The surface this binder covers is mostly helical: a hydrophobic patch of leucine, alanine and aromatic side chains, bordered by asparagines and acidic residues. It belongs to a tetratricopeptide repeat protein from Frankiaceae, and the sequence may represent just one domain.

Target sequence: EVSTDLNNLALALQDLGRAGEALPLFQRALTIDEAVYGPDHPEVATALNNLALALQDLGRAGEALPLFQRALTIAEAVYGPDHP

Starting design, a 68-residue minibinder: MEIEELKEEVKEIFRELKRLAEKKGFNPSLYRFLASMENVIRRSYNEELLEFALEVLEKIADRLEKKS

Co-folded model of the target and the binder:
Amino acid sequence: EVSTDLNNLALALQDLGRAGEALPLFQRALTIDEAVYGPDHPEVATALNNLALALQDLGRAGEALPLFQRALTIAEAVYGPDHP
Amino acid sequence: MEIEELKEEVKEIFRELKRLAEKKGFNPSLYRFLASMENVIRRSYNEELLEFALEVLEKIADRLEKKS
């Protein structure tokens, strides 16, 4: 699966301290996951967290925060109660 | 609540969620999400984010427990 391979490569780059190279790969993985699963799927939430962590590592926490929040919103909808 | 206490509470609910997820039948997507969120929690000092995370994770734990 292309999105999984992109995530794994990006995670490896991030572990090597190459978050700037990881960032576009995480973005591509997110775009693919959204297209394959839809915008509210738990795999999209994980992709959002990974992208946001790379942004944070690059000192762009303001851009990371809404992505973390979106990931939590998805997780609540998927794994939490059926109603508010 | 002090930020360090909030982080510890989120870590505790996170551990409980992993245990519940394994006990109730392994869900690979949930496990991957929790692993990624653990990294978020470890690195974050944003109180609003941690409070939201705690709220969401507690709701998920309650849901999983009720599926006993």
């Amino acid at each position: 699966e292309v999105s999984t391979d992109l995530n794994n490569l990006a995670l490896a780059l991030q572990d090597l301290g190459r978050a700037g190279e990881a960032l576009p790969l995480f973005q591509r993985a997110l775009t693919i996951d959204e297209a394959v699963y839809g915008p509210d799927h738990p795999e999209v939430a994980t992709a959002l967290n990974n992208l946001a962590l790379a942004l944070q590592d690059l000192g762009r926490a303001g851009e990371a925060l809404p992505l973390f929040q979106r990931a939590l919103t998805i997780a609540e909808a998927v794994y939490g109660p059926d109603h508010p | 609540m002090e930020i360090e206490e909030l982080k510890e509470e989120v870590k505790e609910i996170f551990r409980e969620l992993k245990r519940l997820a394994e006990k109730k039948g392994f869900n690979p997507s949930l496990y991957r999400f929790l692993a990624s969120m653990e990294n978020v929690i470890r690195r974050s000092y944003n109180e609003e984010l941690l409070e939201f995370a705690l709220e969401v994770l507690e709701k998920i734990a309650d849901r999983l427990e009720k599926k006993s």

All structures and outcomes here are computed, and none rests on a measurement.

The binder engages through its second and third helices. Its Phe33, Met37, Val40, Leu49, Val56 and Ile60 cover a stretch that includes target Phe68, Leu72, Ala75 and Tyr79. Binder Arg32, Arg43, Lys59 and Arg63 form salt bridges with target Glu43, Asp57, Glu76 and Asp82, respectively. Each candidate carries mutations made in the best binder so far, called the parent.

In the first candidate, Leu30→Ala and Arg32→Val are predicted to make the binder far less sticky toward the target. In the parent, these second-helix residues rest against target Tyr79 and pair with target Glu43. The candidate cannot be placed reliably, so lost packing and charge pairing are only a plausible explanation.

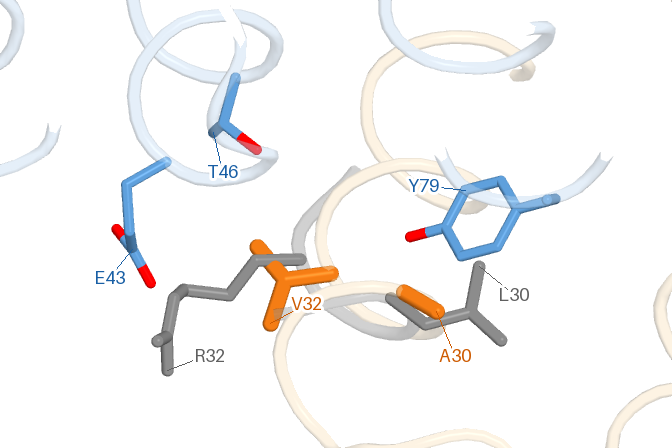
Leu30→Ala and Arg32→Val near target Glu43 and Tyr79, with old side chains gray, new ones orange and target residues blue. The close-ups each come from a single predicted structure, whose polar contacts are dashed; only those that persist from model to model count as bonds in the text.

The next mutation is Leu30→Lys, and predicted binding is about unchanged. Lysine keeps the packing and backbone hydrogen bond with target Tyr79 and also reaches target Pro42. Its long hydrocarbon stem probably stands in for leucine. The parent stays.

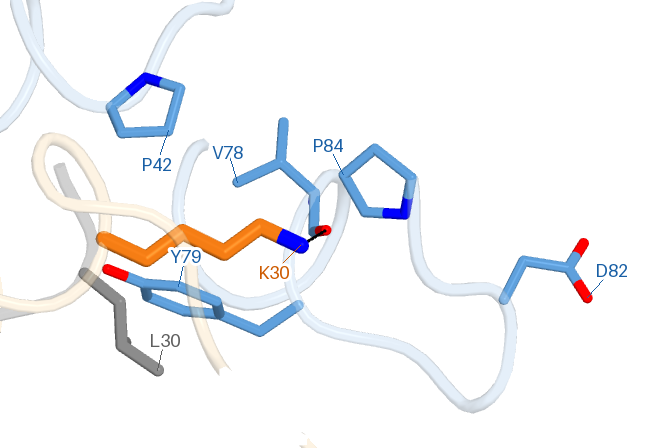
Leu30→Lys beside target Pro42 and Tyr79.

The predicted effect of Arg32→Lys, Phe33→Gln and Phe52→Thr is much weaker binding. Lysine fails to keep the salt bridge to target Glu43, glutamine leaves target Ala71 and Ala75, and threonine no longer reaches target Leu72. Replacing aromatic rings with polar groups may leave hydrophobic surface poorly covered, though no single mutation can be blamed.

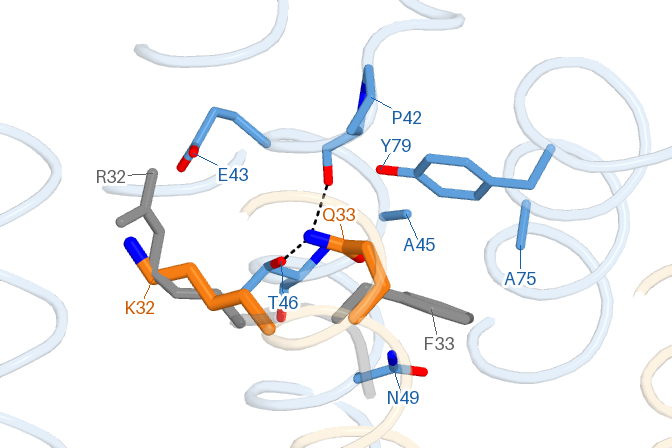
Phe33→Gln and Arg32→Lys with target Glu43, Ala45 and Ala75.

Together, Leu30→Phe, Phe52→Arg and Arg63→Ser render the binder stickier in the model. Phenylalanine keeps leucine's contacts with target Tyr79. On the third helix, the new arginine still lies against target Leu72 and adds a hydrogen bond to target Thr73, while serine trades the salt bridge with target Asp82 for a hydrogen bond to the Tyr79 backbone. This candidate becomes the parent.

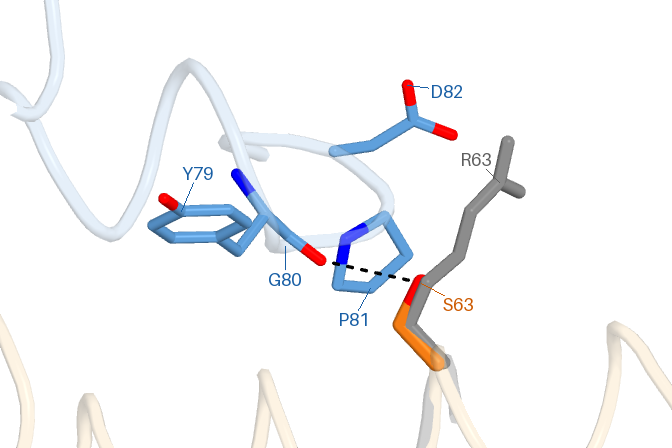
Arg63→Ser near target Tyr79, Gly80 and Asp82.

A mutation is made in a binder loop, Phe26→Met, and the computed outcome is an improvement. The phenylalanine has no lasting contact with the target, whereas methionine settles against target Tyr79, perhaps because a flexible chain fits where a rigid ring does not. Met26 is carried forward.

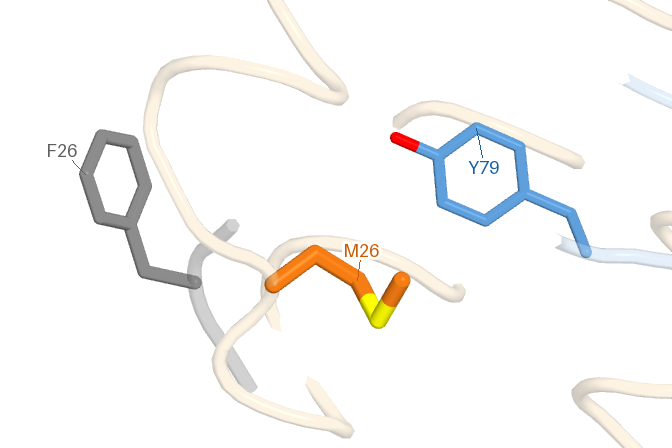
Phe26→Met beside target Tyr79.

The expected effect of Ser29→His, Asn39→Arg and Leu64→Val is that binding gets stronger. Histidine preserves the hydrogen bond to target Glu43 and adds packing against target Tyr37 and His41. Arginine donates a hydrogen bond to target Asn50, where asparagine only grazes target Leu53. Binder position 64 makes no stable contact either way. The longer reach of the second-helix side chains may explain the gain, and all three mutations enter the parent.

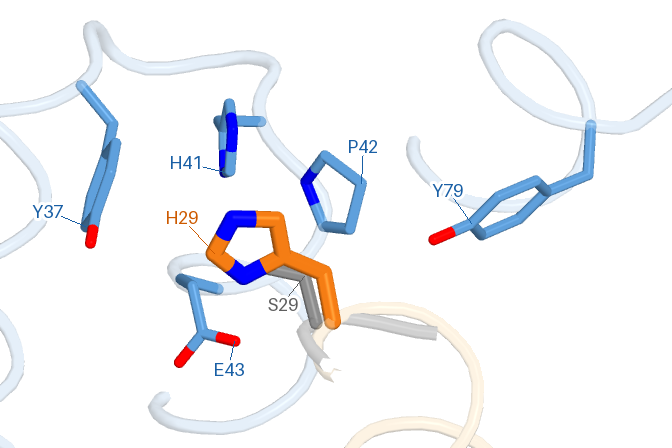
Ser29→His with target Tyr37, His41 and Glu43.

Arg15→Ala leaves the modelled binder about as sticky as before. This position lies on the first helix, where neither side chain engages the target, and the mutation is not kept.

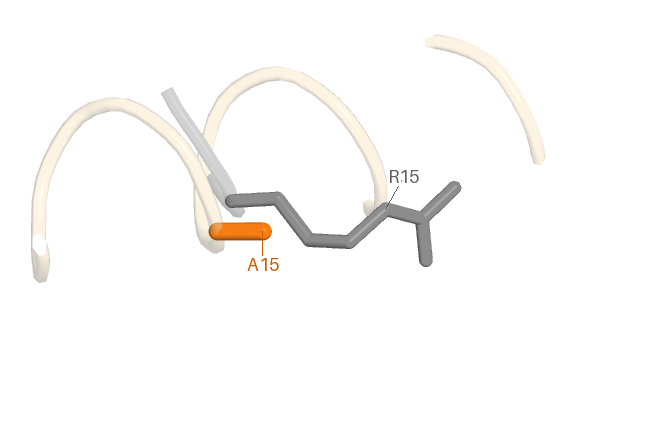
Arg15→Ala, with no target residue near enough to draw.

Next comes Arg43→Lys on the second helix, with essentially no change in predicted binding. Lysine reproduces the packing against target Leu53, the backbone hydrogen bond with Gln56 and the salt bridge to Asp57. Either long, positive side chain seems to serve, and the parent retains arginine.

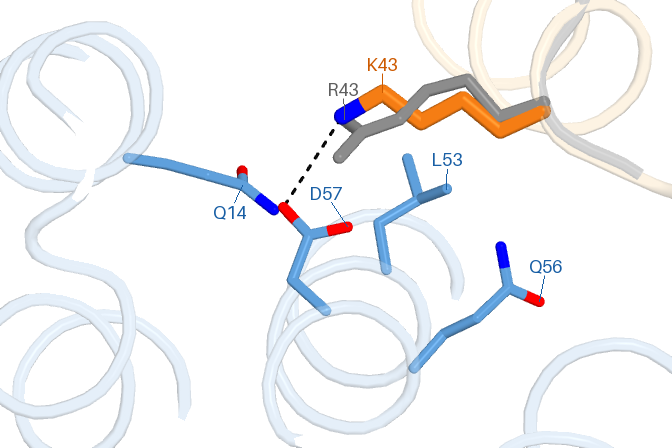
Arg43→Lys beside target Leu53, Gln56 and Asp57.

Pairing Arg43→Lys with Ala53→Ser is expected to make binding neither stronger nor weaker. Lysine again preserves arginine's contacts, and serine sits against target Leu72 as alanine does, apparently small enough to fit. Neither is adopted.

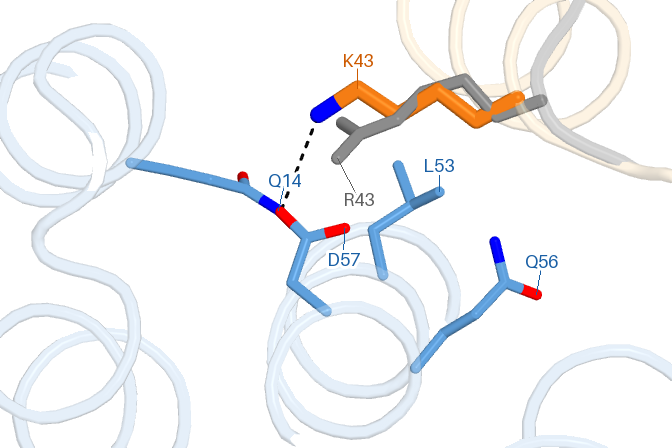
Arg43→Lys in the paired candidate, with target Leu53, Gln56 and Asp57.

With His29→Ser, Met37→Gln and Ser63→Asn, the binder is predicted to be roughly as sticky as its parent. Serine gives up target Tyr37 and His41. Glutamine, however, stays on target Leu72 and adds a hydrogen bond to target Asn49, while asparagine bonds to the backbone of target Tyr79 and Gly80. Gains and losses may cancel, and the parent stands.

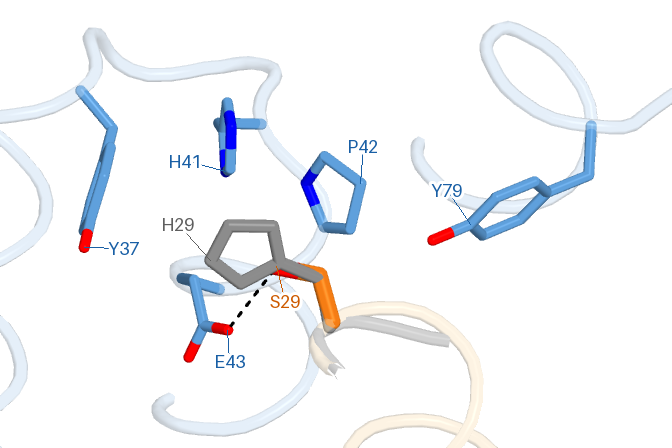
His29→Ser near target Tyr37, His41 and Glu43.

The binder next receives Phe30→Ala and Val40→Tyr, and computed binding declines steeply. Alanine still touches target Tyr79, but binder Met26 loses its hold there. Tyrosine keeps valine's contacts with target Leu53 and Phe68, leaves Asn49 and gains a hydrogen bond to Gln56. Thinner packing around target Tyr79 or crowding at binder position 40 could outweigh that new bond.

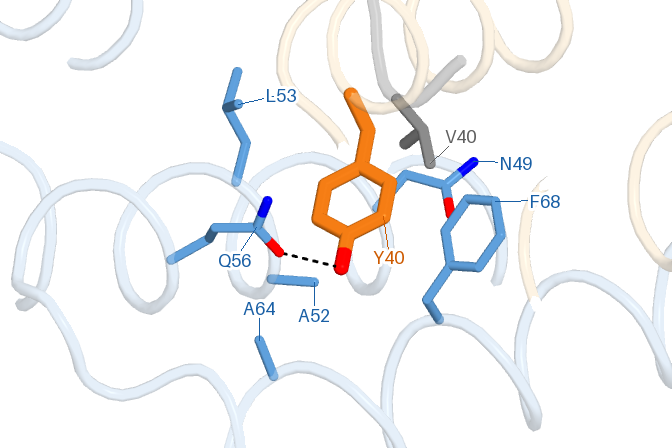
Val40→Tyr among target Asn49, Leu53, Gln56 and Phe68.

The predicted effect of Phe30→Leu, Leu49→Ile and Lys59→Arg is far weaker binding. Each replacement keeps its target partners: Tyr79 for leucine, Leu65 and Phe68 for isoleucine, and Glu76 for arginine. Binder Met26 again comes away from target Tyr79, but the contacts do not account for so large a drop.

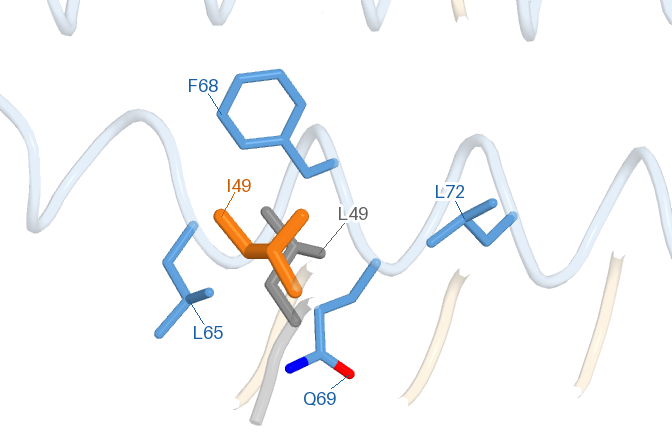
Leu49→Ile beside target Leu65 and Phe68.

On its own, Phe30→Leu renders the modelled binder less sticky. Leucine makes the same kinds of contact with target Tyr79, yet binder Met26 loses that residue and binder His29 loses target Tyr37. This isolates a benefit of Phe30 in this parent, perhaps because its ring helps position its neighbors. The previous candidate's larger fall suggests an added cost from at least one of its other mutations.

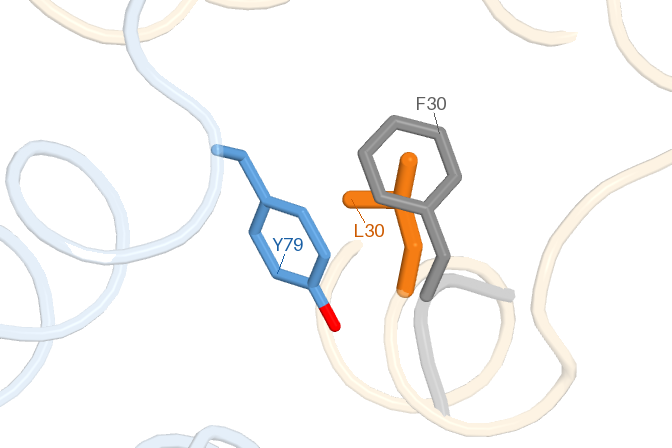
Phe30→Leu beside target Tyr79.

A mutation is made on the third helix, Ile60→Lys, and the outcome is a large decline in predicted binding. Isoleucine covers target Ala75 and Tyr79. Lysine leaves Ala75 and bonds to the backbone of target His83 and Pro84, while binder Met26 and Ser63 lose their packing and hydrogen bond, respectively, with Tyr79. A charge probably suits this hydrophobic spot poorly.

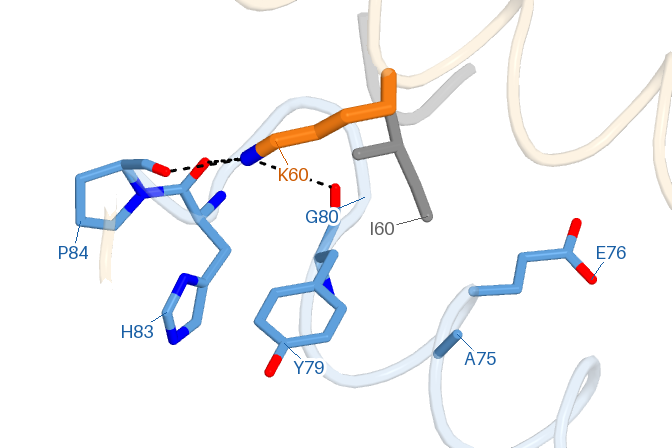
Ile60→Lys with target Ala75, Tyr79, His83 and Pro84.

Arg39→Ser, Val40→Ile and Arg43→Glu are expected to weaken binding greatly. Serine loses the hydrogen bond to target Asn50, while isoleucine keeps valine's partners. Glutamate replaces the salt bridge to target Asp57 with a negative charge close to that acid. Repulsion is a reasonable suspect, although it is not tested alone.

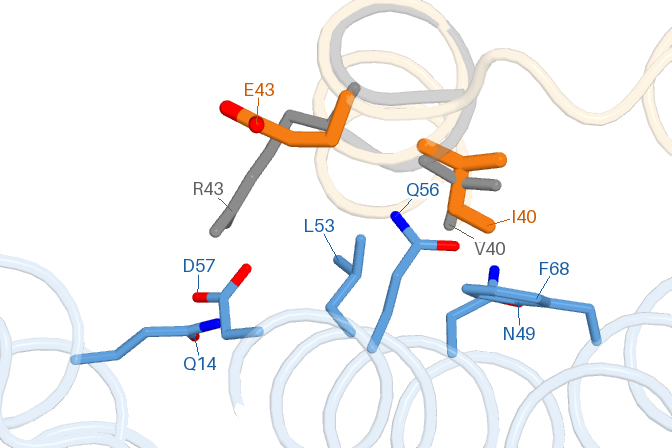
Val40→Ile and Arg43→Glu near target Leu53, Asp57 and Phe68.

In the model, Phe33→Ile, Leu49→Val and Arg52→Asn make the binder less sticky. Isoleucine meets target Asn49, Ala71 and Leu72 instead of Ala45 and Ala75. Valine loses target Phe68, and asparagine loses arginine's hydrogen bonds to target Gln69 and Thr73. The whole binder sits differently, so these shifts may reflect that movement as well as the shorter side chains.

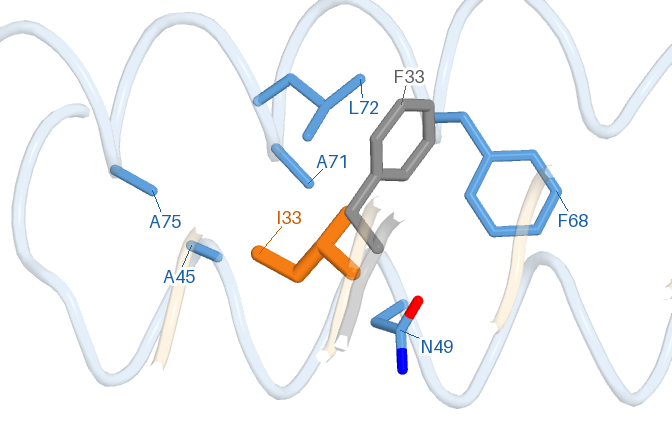
Phe33→Ile near target Ala45, Ala71 and Leu72, with the parent overlaid on the new pose.

The mutations Glu2→Ser and Leu6→Ile come next, and predicted binding improves. They lie in the binder's opening loop and first helix, with no lasting target contact before or after, so the interface offers no explanation. Both pass into the new parent.

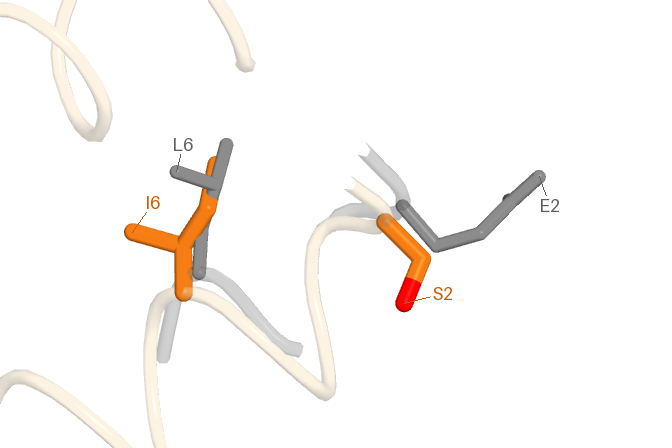
Glu2→Ser and Leu6→Ile, with no target residue near enough to draw.

The expected effect of Phe33→Met and Arg39→Met is weaker binding. Binder Met33 still covers target Ala45 and Ala75, while Met39 rests on target Leu53, giving up arginine's contact with target Leu11 and hydrogen bond to Asn50. Losing that bond, the broad aromatic face of Phe33, or both may be responsible.

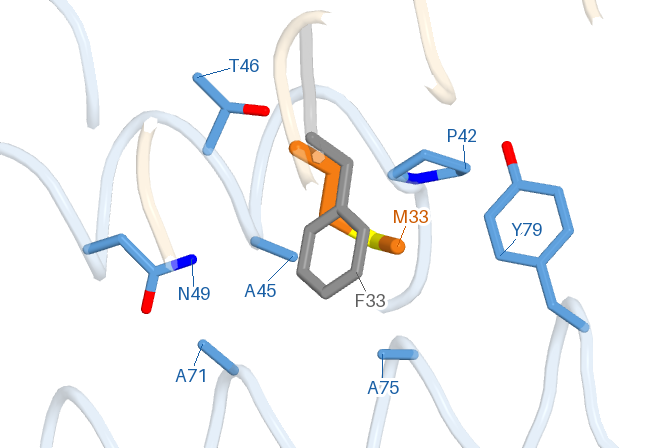
Phe33→Met among target Ala45, Thr46, Ala75 and Tyr79.

Arg52→Tyr is predicted to leave the binder about equally sticky. Tyrosine keeps the packing on target Leu72 and the hydrogen bond to Thr73, and leans against Gln69 instead of bonding to it. Both side chains offer a sizeable body and a polar tip, which may make them interchangeable here. The parent keeps arginine.

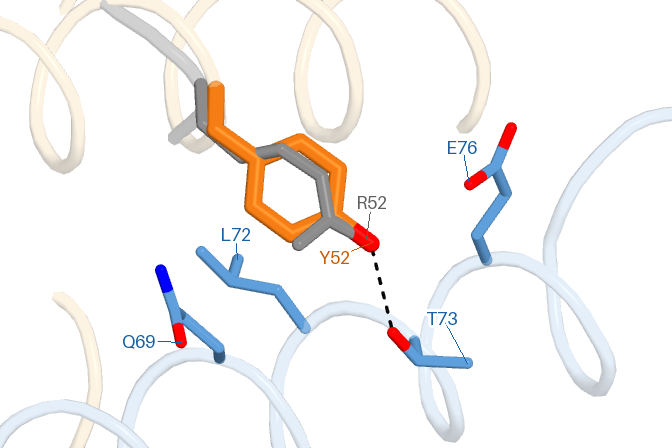
Arg52→Tyr with target Gln69, Leu72 and Thr73.

The best design overall carries Glu2→Ser, Leu6→Ile, Phe26→Met, Ser29→His, Leu30→Phe, Asn39→Arg, Phe52→Arg, Arg63→Ser and Leu64→Val. It is predicted to bind far better than the starting design, and its interface is modelled with confidence.

Final sequence: MSIEEIKEEVKEIFRELKRLAEKKGMNPHFYRFLASMERVIRRSYNEELLERALEVLEKIADSVEKKS

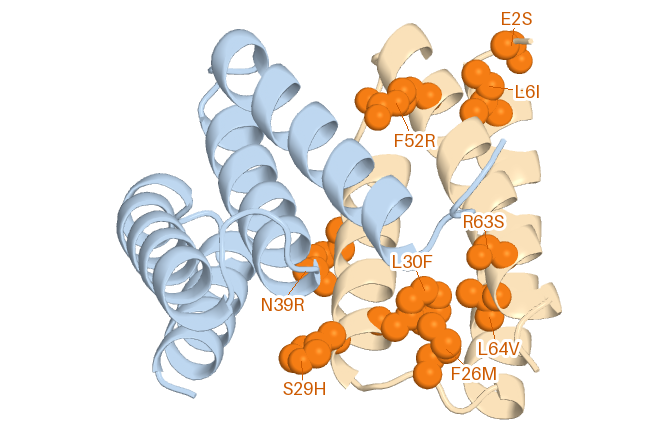
The whole final complex, with the target pale blue, the binder pale orange and side chains that differ from the start as orange spheres.

Against this target, the predictions favor close hydrophobic packing around its Tyr79, supplied by binder Met26, Phe30 and Ile60, each supported by a single-mutation comparison. Binder Phe33, Val40 and Leu49 cover the adjoining helical surface and appear worth keeping, though that evidence comes from combined mutations.

Around this core, the predictions favor a long positive side chain at binder position 43 facing target Asp57, and retain binder Arg32 and Lys59 opposite target Glu43 and Glu76. More tentatively, they favor a long hydrogen-bond donor at binder position 39 for target Asn50, and arginine or tyrosine at position 52 for target Leu72 and Thr73. In the binder, they argue against lysine at position 60 and leucine in place of Phe30 and, less directly, against an acid at position 43, a bulky ring at position 40 or losing the ring at position 33.